Mutating a minibinder against a LuxR-type regulator from Atopobiaceae

Target, a LuxR C-terminal-related transcriptional regulator (possibly one domain of it): MTLPGASRRAWGGEDGAAFGGGLPRPSGSSREEALDTYIEKLGLTAREAEVCGLLLSTDLGVQEIADEIFISRRVAQRHIAAIYEKAEVTTRLGLYRDFVAWFDEGAN

Starting binder, 84 residues: SEEEKEEENSKKDFYIIGEVLKAYFSPEEAEERLEKLKELYDKLSEEQLEKLFRLAFMVYFFGGGNPKIVKKFIKYVKKIIENQ

The two are predicted to dock like this:
């Protein structure tokens, strides 16, 4: 928040190399790495991993996820079912909870 | 048991919601909203609970650089509480 990458010339008098330009948010960057690690631990296929990332990091529905990665809704639902089976959950809420539980254990 | 695990998960969910509320409300307002959400837990539909937890999750893990997600969360919390 304080120093986003959008402020190439935020200071007017300072050089433009400083804040915001591509700088990761510390907590956001760390948490995005956790997302990738969680997905890897599930043993997903490449397409399942793409779908799982969208399920966890966006509020897109099944059709929107399908459109995003250029597959049919039916194929997206099949990937989602496989993700749920591998994570041992039955719902998208369950998937969020599984990630949070995993992240909390790993942060200790 | 699976029932006990679900109750533990629900407590963790409200911990996440509480932490996010504390980032965007005063401590007193955050606690008030959290307690109201806990009281409403059994009255909300599964779709409402899913959306509440999804938005809190997104804010907690991804919302630090995306104020639109934060605004969605705050608006939804207010909607749930005020629609009672």
């Amino acid at each position: 928040m304080t120093l986003p990458g959008a402020s190439r010339r935020a200071w007017g008098g300072e050089d433009g190399a400083a804040f915001g330009g591509g700088l990761p948010r510390p907590s956001g960057s760390s948490r995005e790495e956790a997302l990738d690690t969680y997905i890897e631990k599930l043993g997903l296929t490449a397409r399942e991993a793409e779908v799982c990332g969208l399920l966890l990091s966006t509020d897109l529905g099944v059709q929107e996820i399908a459109d995003e990665i250029f597959i049919s809704r039916r194929v997206a639902q099949r990937h989602i079912a496989a993700i749920y089976e591998k994570a041992e959950v039955t719902t998208r809420l369950g998937l969020y909870r599984d990630f949070v539980a995993w992240f909390d254990e790993g942060a200790n | 048991s699976e029932e006990e695990k679900e109750e533990e998960n629900s407590k963790k969910d409200f911990y996440i919601i509480g932490e996010v509320l504390k980032a965007y409300f005063s401590p007193e307002e955050a606690e008030e909203r959290l307690e109201k959400l806990k009281e409403l837990y059994d009255k909300l539909s599964e779709e409402q609970l899913e959306k509440l937890f999804r938005l809190a999750f997104m804010v907690y893990f991804f919302g630090g650089g995306n104020p639109k997600i934060v605004k969605k969360f705050i608006k939804y919390v207010k909607k749930i509480i005020e629609n009672q």

The site is mostly helical. It combines the target's nonpolar L35, L56, L93, Y96, F99, V100 and F103 with its charged R31, R92, R97 and D104, and takes in the loop residues T58 and D59. The starting binder, which is the first lead, lays helix 3 across this surface, while helix 1 reaches the target's R97 and D104. Every structure here is a prediction, and every outcome is computed from those structures rather than measured.

Design 1. S to Y at position 10 and D to N at position 13, both in helix 1, give a design that ranks worse than the current lead. Binder S10 has no stable target contact, whereas D13 forms a salt bridge with target R97. The variant cannot be placed reliably on the target. Neutralizing the aspartate is a plausible cause, but the bulky tyrosine could also contribute. Neither mutation is kept.

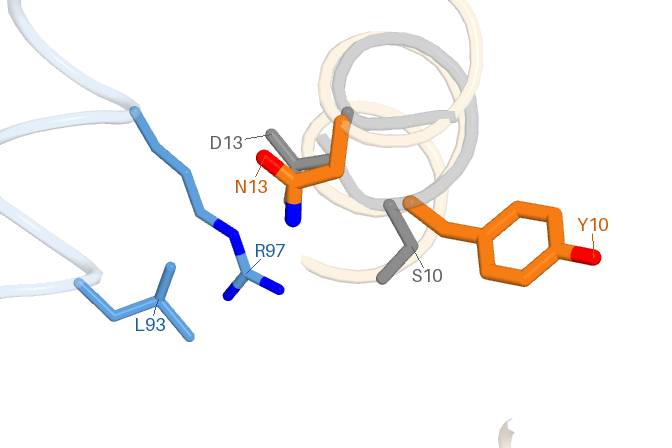
S to Y at 10 and D to N at 13 near target L93 and R97, laid onto the earlier pose, with old side chains gray, new ones orange and target residues blue. Each close-up shows one of several predicted models, with close polar atoms joined by dashes; the text goes by what most predictions agree on, which may be fewer bonds.

Design 2. N to L at position 9, in helix 1, is predicted to destabilize the complex. The binder's asparagine rests against target R97, and with leucine the model finds no dependable binding mode. A purely nonpolar side chain may be a poor neighbor for that arginine. N9 stays.

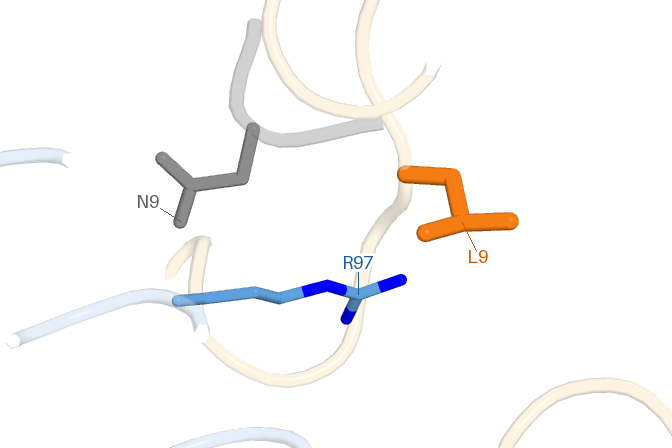
N to L at 9 beside target R97, laid onto the earlier pose.

Design 3. With N to S at position 9 and R to W at position 54, computed binding goes down. In the lead, binder N9 touches target R97, and R54 in helix 3 lies against target R92 and Y96. Tryptophan would remove the like-charge pairing with R92, but it is broad and rigid, and serine has less reach than asparagine. The placement becomes uncertain, leaving the two effects unresolved, and both mutations are dropped.

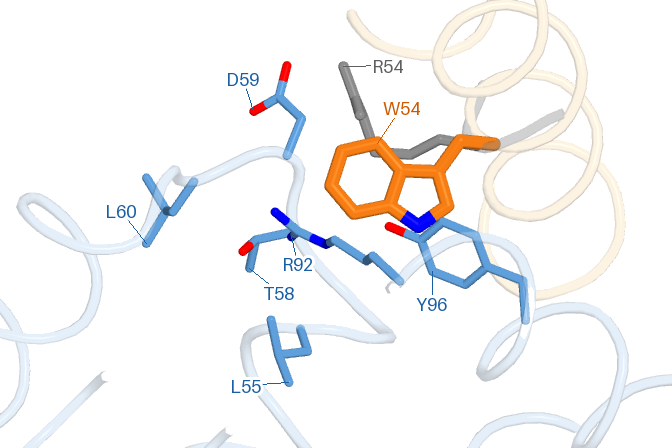
R to W at 54 near target D59, R92 and Y96, laid onto the earlier pose.

Design 4. D to G at position 13 and F to R at position 61 yield what is expected to be a weaker binder. Binder D13 pairs with target R97, and F61 in helix 3 nestles among target R31, F99, V100 and F103. No trustworthy pose emerges for the variant. Either mutation could be responsible: glycine gives up the salt bridge and tends to loosen a helix, while arginine brings charge into a largely nonpolar patch. The lead is unchanged.

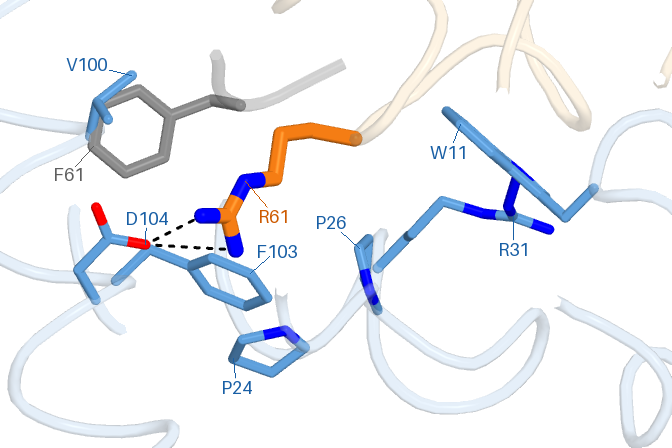
F to R at 61, with target R31, V100, F103 and D104 among the surrounding residues.

Design 5. E to W at position 50, in helix 3, ranks worse. The binder's glutamate lies against target L93, which might seem to invite a hydrophobic replacement, yet the tryptophan variant has no well-defined position on the target. The ring may be too large, or an acidic group may suit the neighborhood of target R92. E50 is retained.

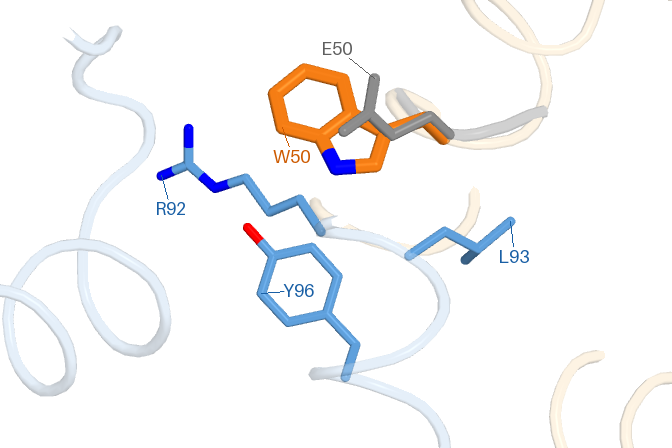
E to W at 50 near target R92, L93 and Y96, laid onto the earlier pose.

Design 6. G to Y at position 64, in the loop after helix 3, leaves computed binding about level. The glycine has no lasting contact, while the tyrosine reaches target P26 as the pose shifts. Rings often stack well on proline, but this added contact brings no net gain, and the mutation is not adopted.

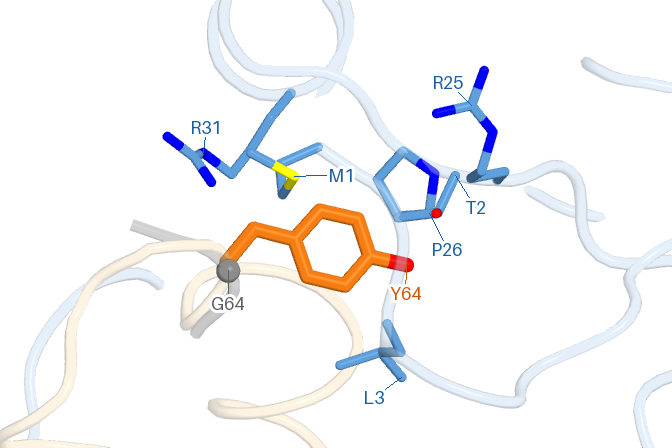
G to Y at 64 near target R25, P26 and R31, with the old binder laid onto the new pose.

Design 7. K to R at position 12 and M to I at position 58 together rank far better. In helix 1, binder R12 keeps the lysine's salt bridge to target D104 and also packs against V100, A101 and D104. In helix 3, I58 keeps the methionine's contacts with target T58 and D59 and adds S57. The binder repositions, bringing its F62 against target L56. Arginine's broad, flat end and isoleucine's compact, branched shape may both improve the fit, but neither is tested alone. This design becomes the current lead.

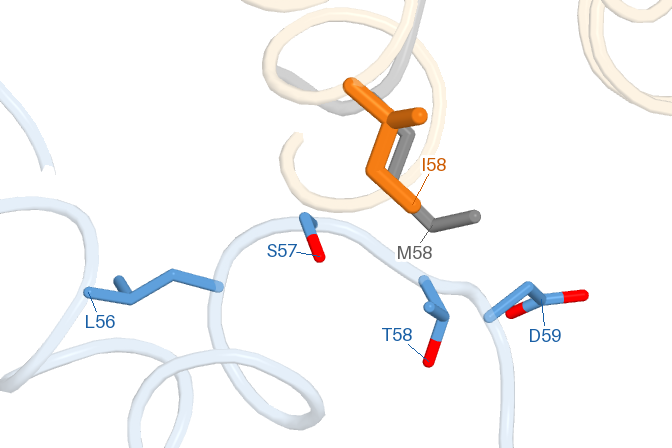
M to I at 58 beside target L56, S57, T58 and D59, with the old binder laid onto the new pose.

Design 8. Computed binding drops sharply with N to E at position 9 and F to M at position 61. Binder E9 still packs against target R97 and gains a salt bridge to it. M61 preserves the backbone hydrogen bond to target R31 and the contact with F99, but loses the phenylalanine's contacts with P26, V100 and F103. In the altered pose, binder F57 and F62 leave target L56, and E50 loses its hydrogen bond to the backbone of target L93. Losing the ring seems the likelier cause, although the pair cannot be separated. Both mutations are discarded.

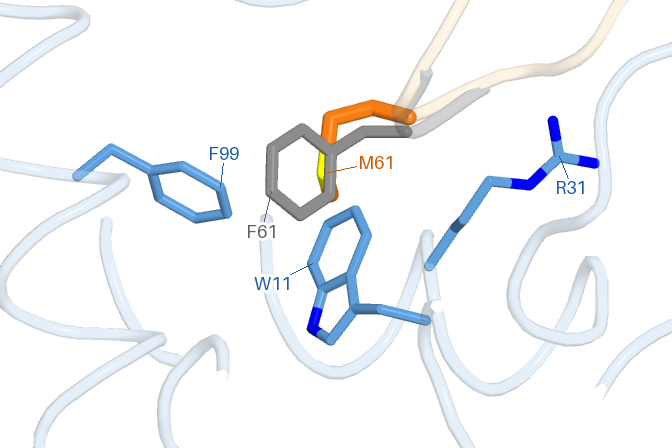
F to M at 61 near target W11, R31 and F99, with the old binder laid onto the new pose.

Design 9. F to A at position 62, just past helix 3, is predicted to stabilize the complex. The phenylalanine touches target L35, L56 and S57, and alanine keeps only S57. As the binder resettles, however, its F57 reaches target L35, and its R54 and L55 meet target D59. Contacts from binder I16, Y60 and F61 to target L23, P24 and P26, respectively, disappear. The smaller side chain may let helix 3 seat better on the main site. This design takes over as the current lead.

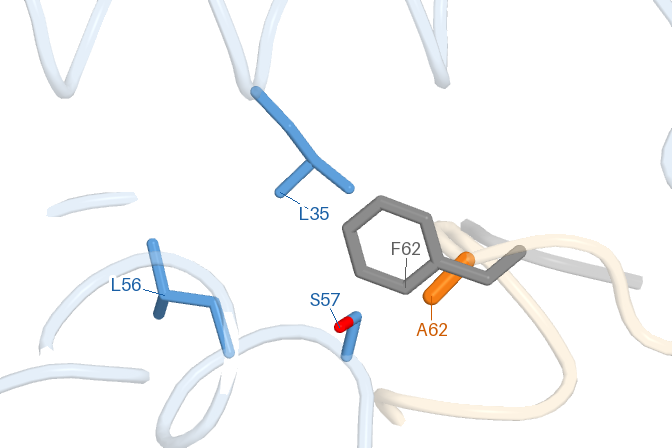
F to A at 62 beside target L35, L56 and S57, with the old binder laid onto the new pose.

Design 10. E to Q at position 19, in helix 1, ranks about the same. The binder's glutamate only grazes target W11, and glutamine has no consistent partner. The charge here appears to matter little, and the lead keeps E19.

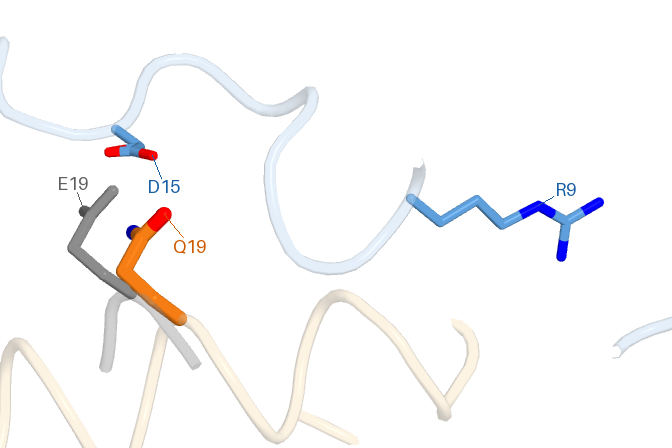
E to Q at 19, with target R9 and D15.

Design 11. The combination of Y to E at position 15 and I to L at position 16, both in helix 1, is expected to be a weaker binder. Neither residue at 15 engages the target. Binder I16 packs against target V100, which leucine merely brushes. The pose moves, and binder R12 stops packing against target D104, while F53 picks up target R97. Leucine's different branching may fit less snugly, though an indirect effect of E15 remains possible. Neither is carried forward.

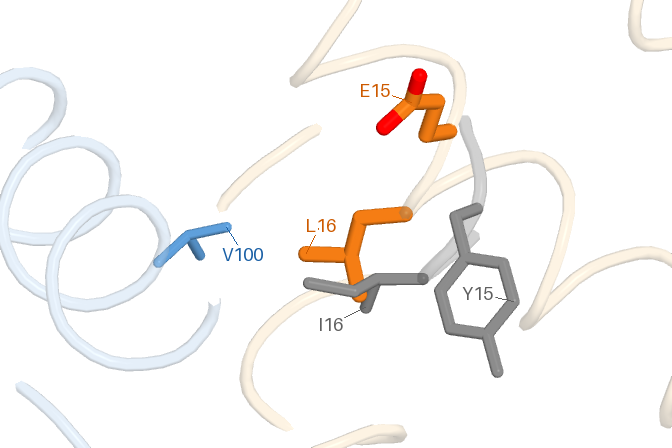
Y to E at 15 and I to L at 16, with target V100.

Design 12. K to E at position 38 and F to M at position 53 make little difference to computed binding. Position 38, in helix 2, stays clear of the target. In helix 3, methionine retains the phenylalanine's contacts with target L93 and Y96 but not V100. Binder Y41 also loses its hydrogen bond to target R97, and R54 its packing against target D59. A flexible nonpolar side chain seems adequate at 53, at least alongside E38. The lead stands.

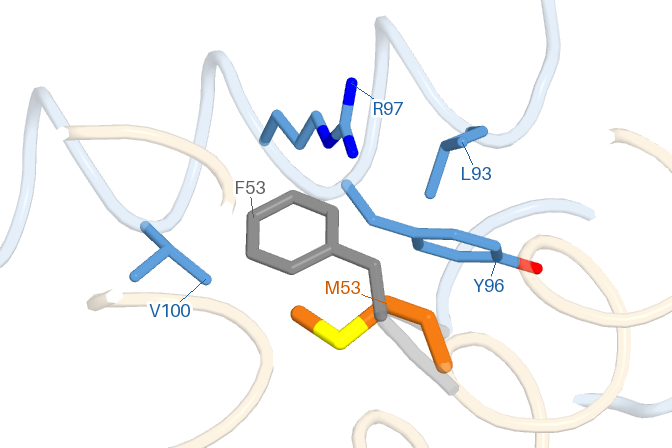
F to M at 53 among target L93, Y96, R97 and V100.

Design 13. N to L at position 9, now made on the current lead, ranks worse. This time the contacts can be read: leucine lies against target R97 just as asparagine does, and binder A23 gains target L23 in a shifted pose. These contacts do not explain the decline, but it agrees with design 2. N9 remains.

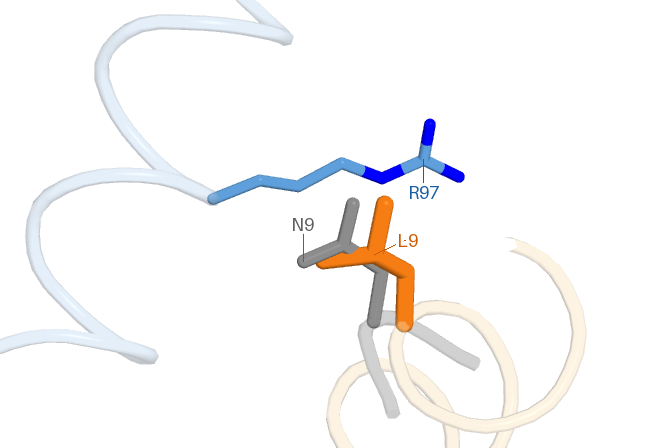
N to L at 9 next to target R97.

Design 14. L to K at position 49, in helix 3, is predicted to destabilize the complex. The binder's leucine packs against target L93, whereas lysine finds no steady partner. With the accompanying movement, binder R12, E50 and R54 lose their packing against target D104, R92 and D59, respectively. A charged side chain probably makes a poor substitute in this leucine pair, and L49 is kept.

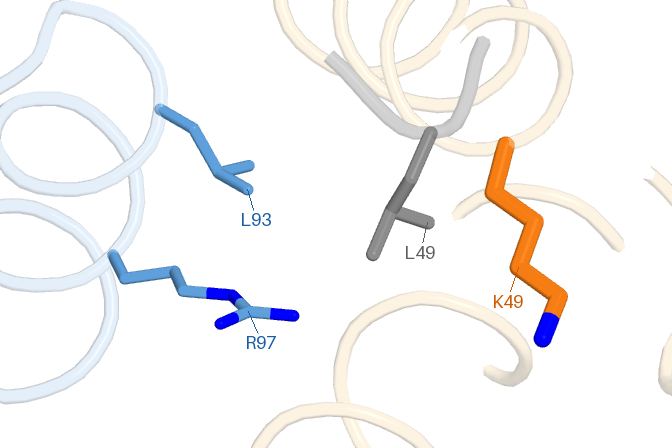
L to K at 49 near target L93 and R97.

Design 15. Computed binding goes down for E to P at position 19 with E to D at position 31. The light touch of binder E19 on target W11 gives way to an equally faint one between proline and target E14. Position 31, in helix 2, makes no regular contact either way. As the pose changes, binder R12 loses its packing against target D104, and F53 gains target R97. Since glutamine is tolerated at 19, proline distorting helix 1 is a reasonable guess, though aspartate also favors helices less than glutamate does. Both mutations are set aside.

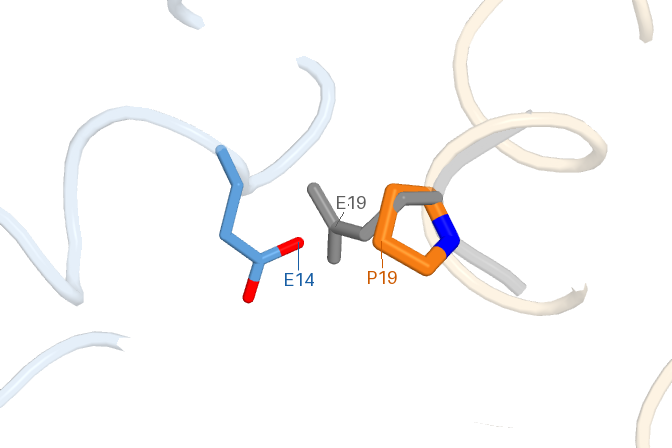
E to P at 19 near target E14, with the old binder laid onto the new pose.

Design 16. E to D at position 8, in helix 1, is predicted to leave the complex about as stable. Binder E8 sits near the like charge of target D104, and the shorter aspartate is out of contact. Any relief of repulsion seems too small to register, so E8 stays.

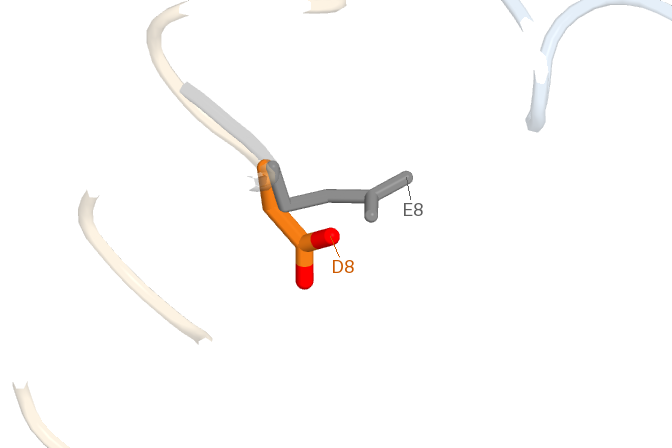
E to D at 8, with the old binder laid onto the new pose and no target residue close enough to draw.

Design 17. With Y to K at position 24 and V to L at position 59, the design ranks roughly level with the current lead. Binder Y24 in helix 1 and V59 in helix 3 both lean on target W11. Lysine only skims it, and leucine loses touch, suggesting that these contacts contribute little. Neither mutation is taken up.

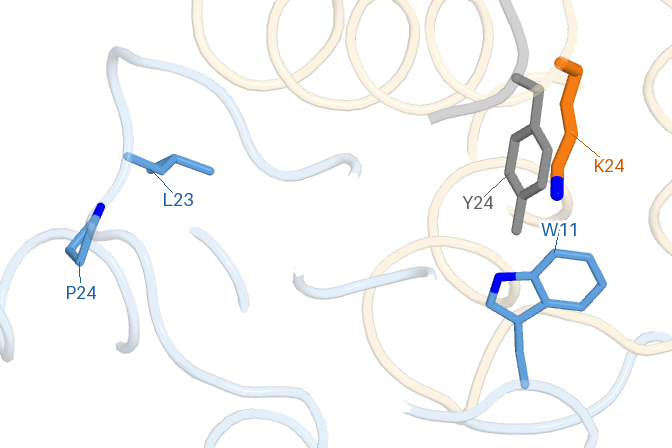
Y to K at 24 near target W11, L23 and P24.

The best overall is design 9, which carries K to R at position 12, M to I at position 58 and F to A at position 62. It ranks far better than the starting binder, and its interface is predicted with confidence.

Final sequence: SEEEKEEENSKRDFYIIGEVLKAYFSPEEAEERLEKLKELYDKLSEEQLEKLFRLAFIVYFAGGGNPKIVKKFIKYVKKIIENQ

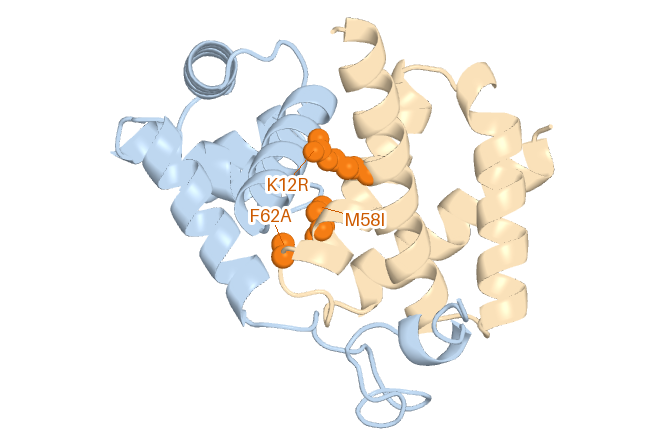
The whole final complex, with the target pale blue, the binder pale orange and the side chains that differ from the start as orange spheres.

For this target, the predictions favor a nonpolar face on binder helix 3. L49 covers target L93, the unmutated F57 spans target L35, L56, Y96, F99 and V100, and F61 meets target F99, V100 and F103. Both designs that replace the ring at 61 rank worse, though each has a second mutation. Position 53 appears to accept phenylalanine or methionine. Isoleucine at 58 is favored together with arginine at 12, and at 62 small alanine is preferred to phenylalanine.

Around that face, the models favor complementary polar groups. Binder R12 pairs with target D104 and E105, D13 with target R97, and R54 and K72 with target D59. Binder E50 hydrogen-bonds to the backbone of target R92 and L93. On helix 1, asparagine at 9 and isoleucine at 16 are the best-supported choices.

The predictions argue against leucine at 9, lysine at 49 and tryptophan at 50, and, less directly, against neutralizing D13 or putting proline in helix 1. Contacts with target W11 and P26 appear to add little, so the favored design is one that seats well on the central helical surface, even at the cost of contacts around its edge.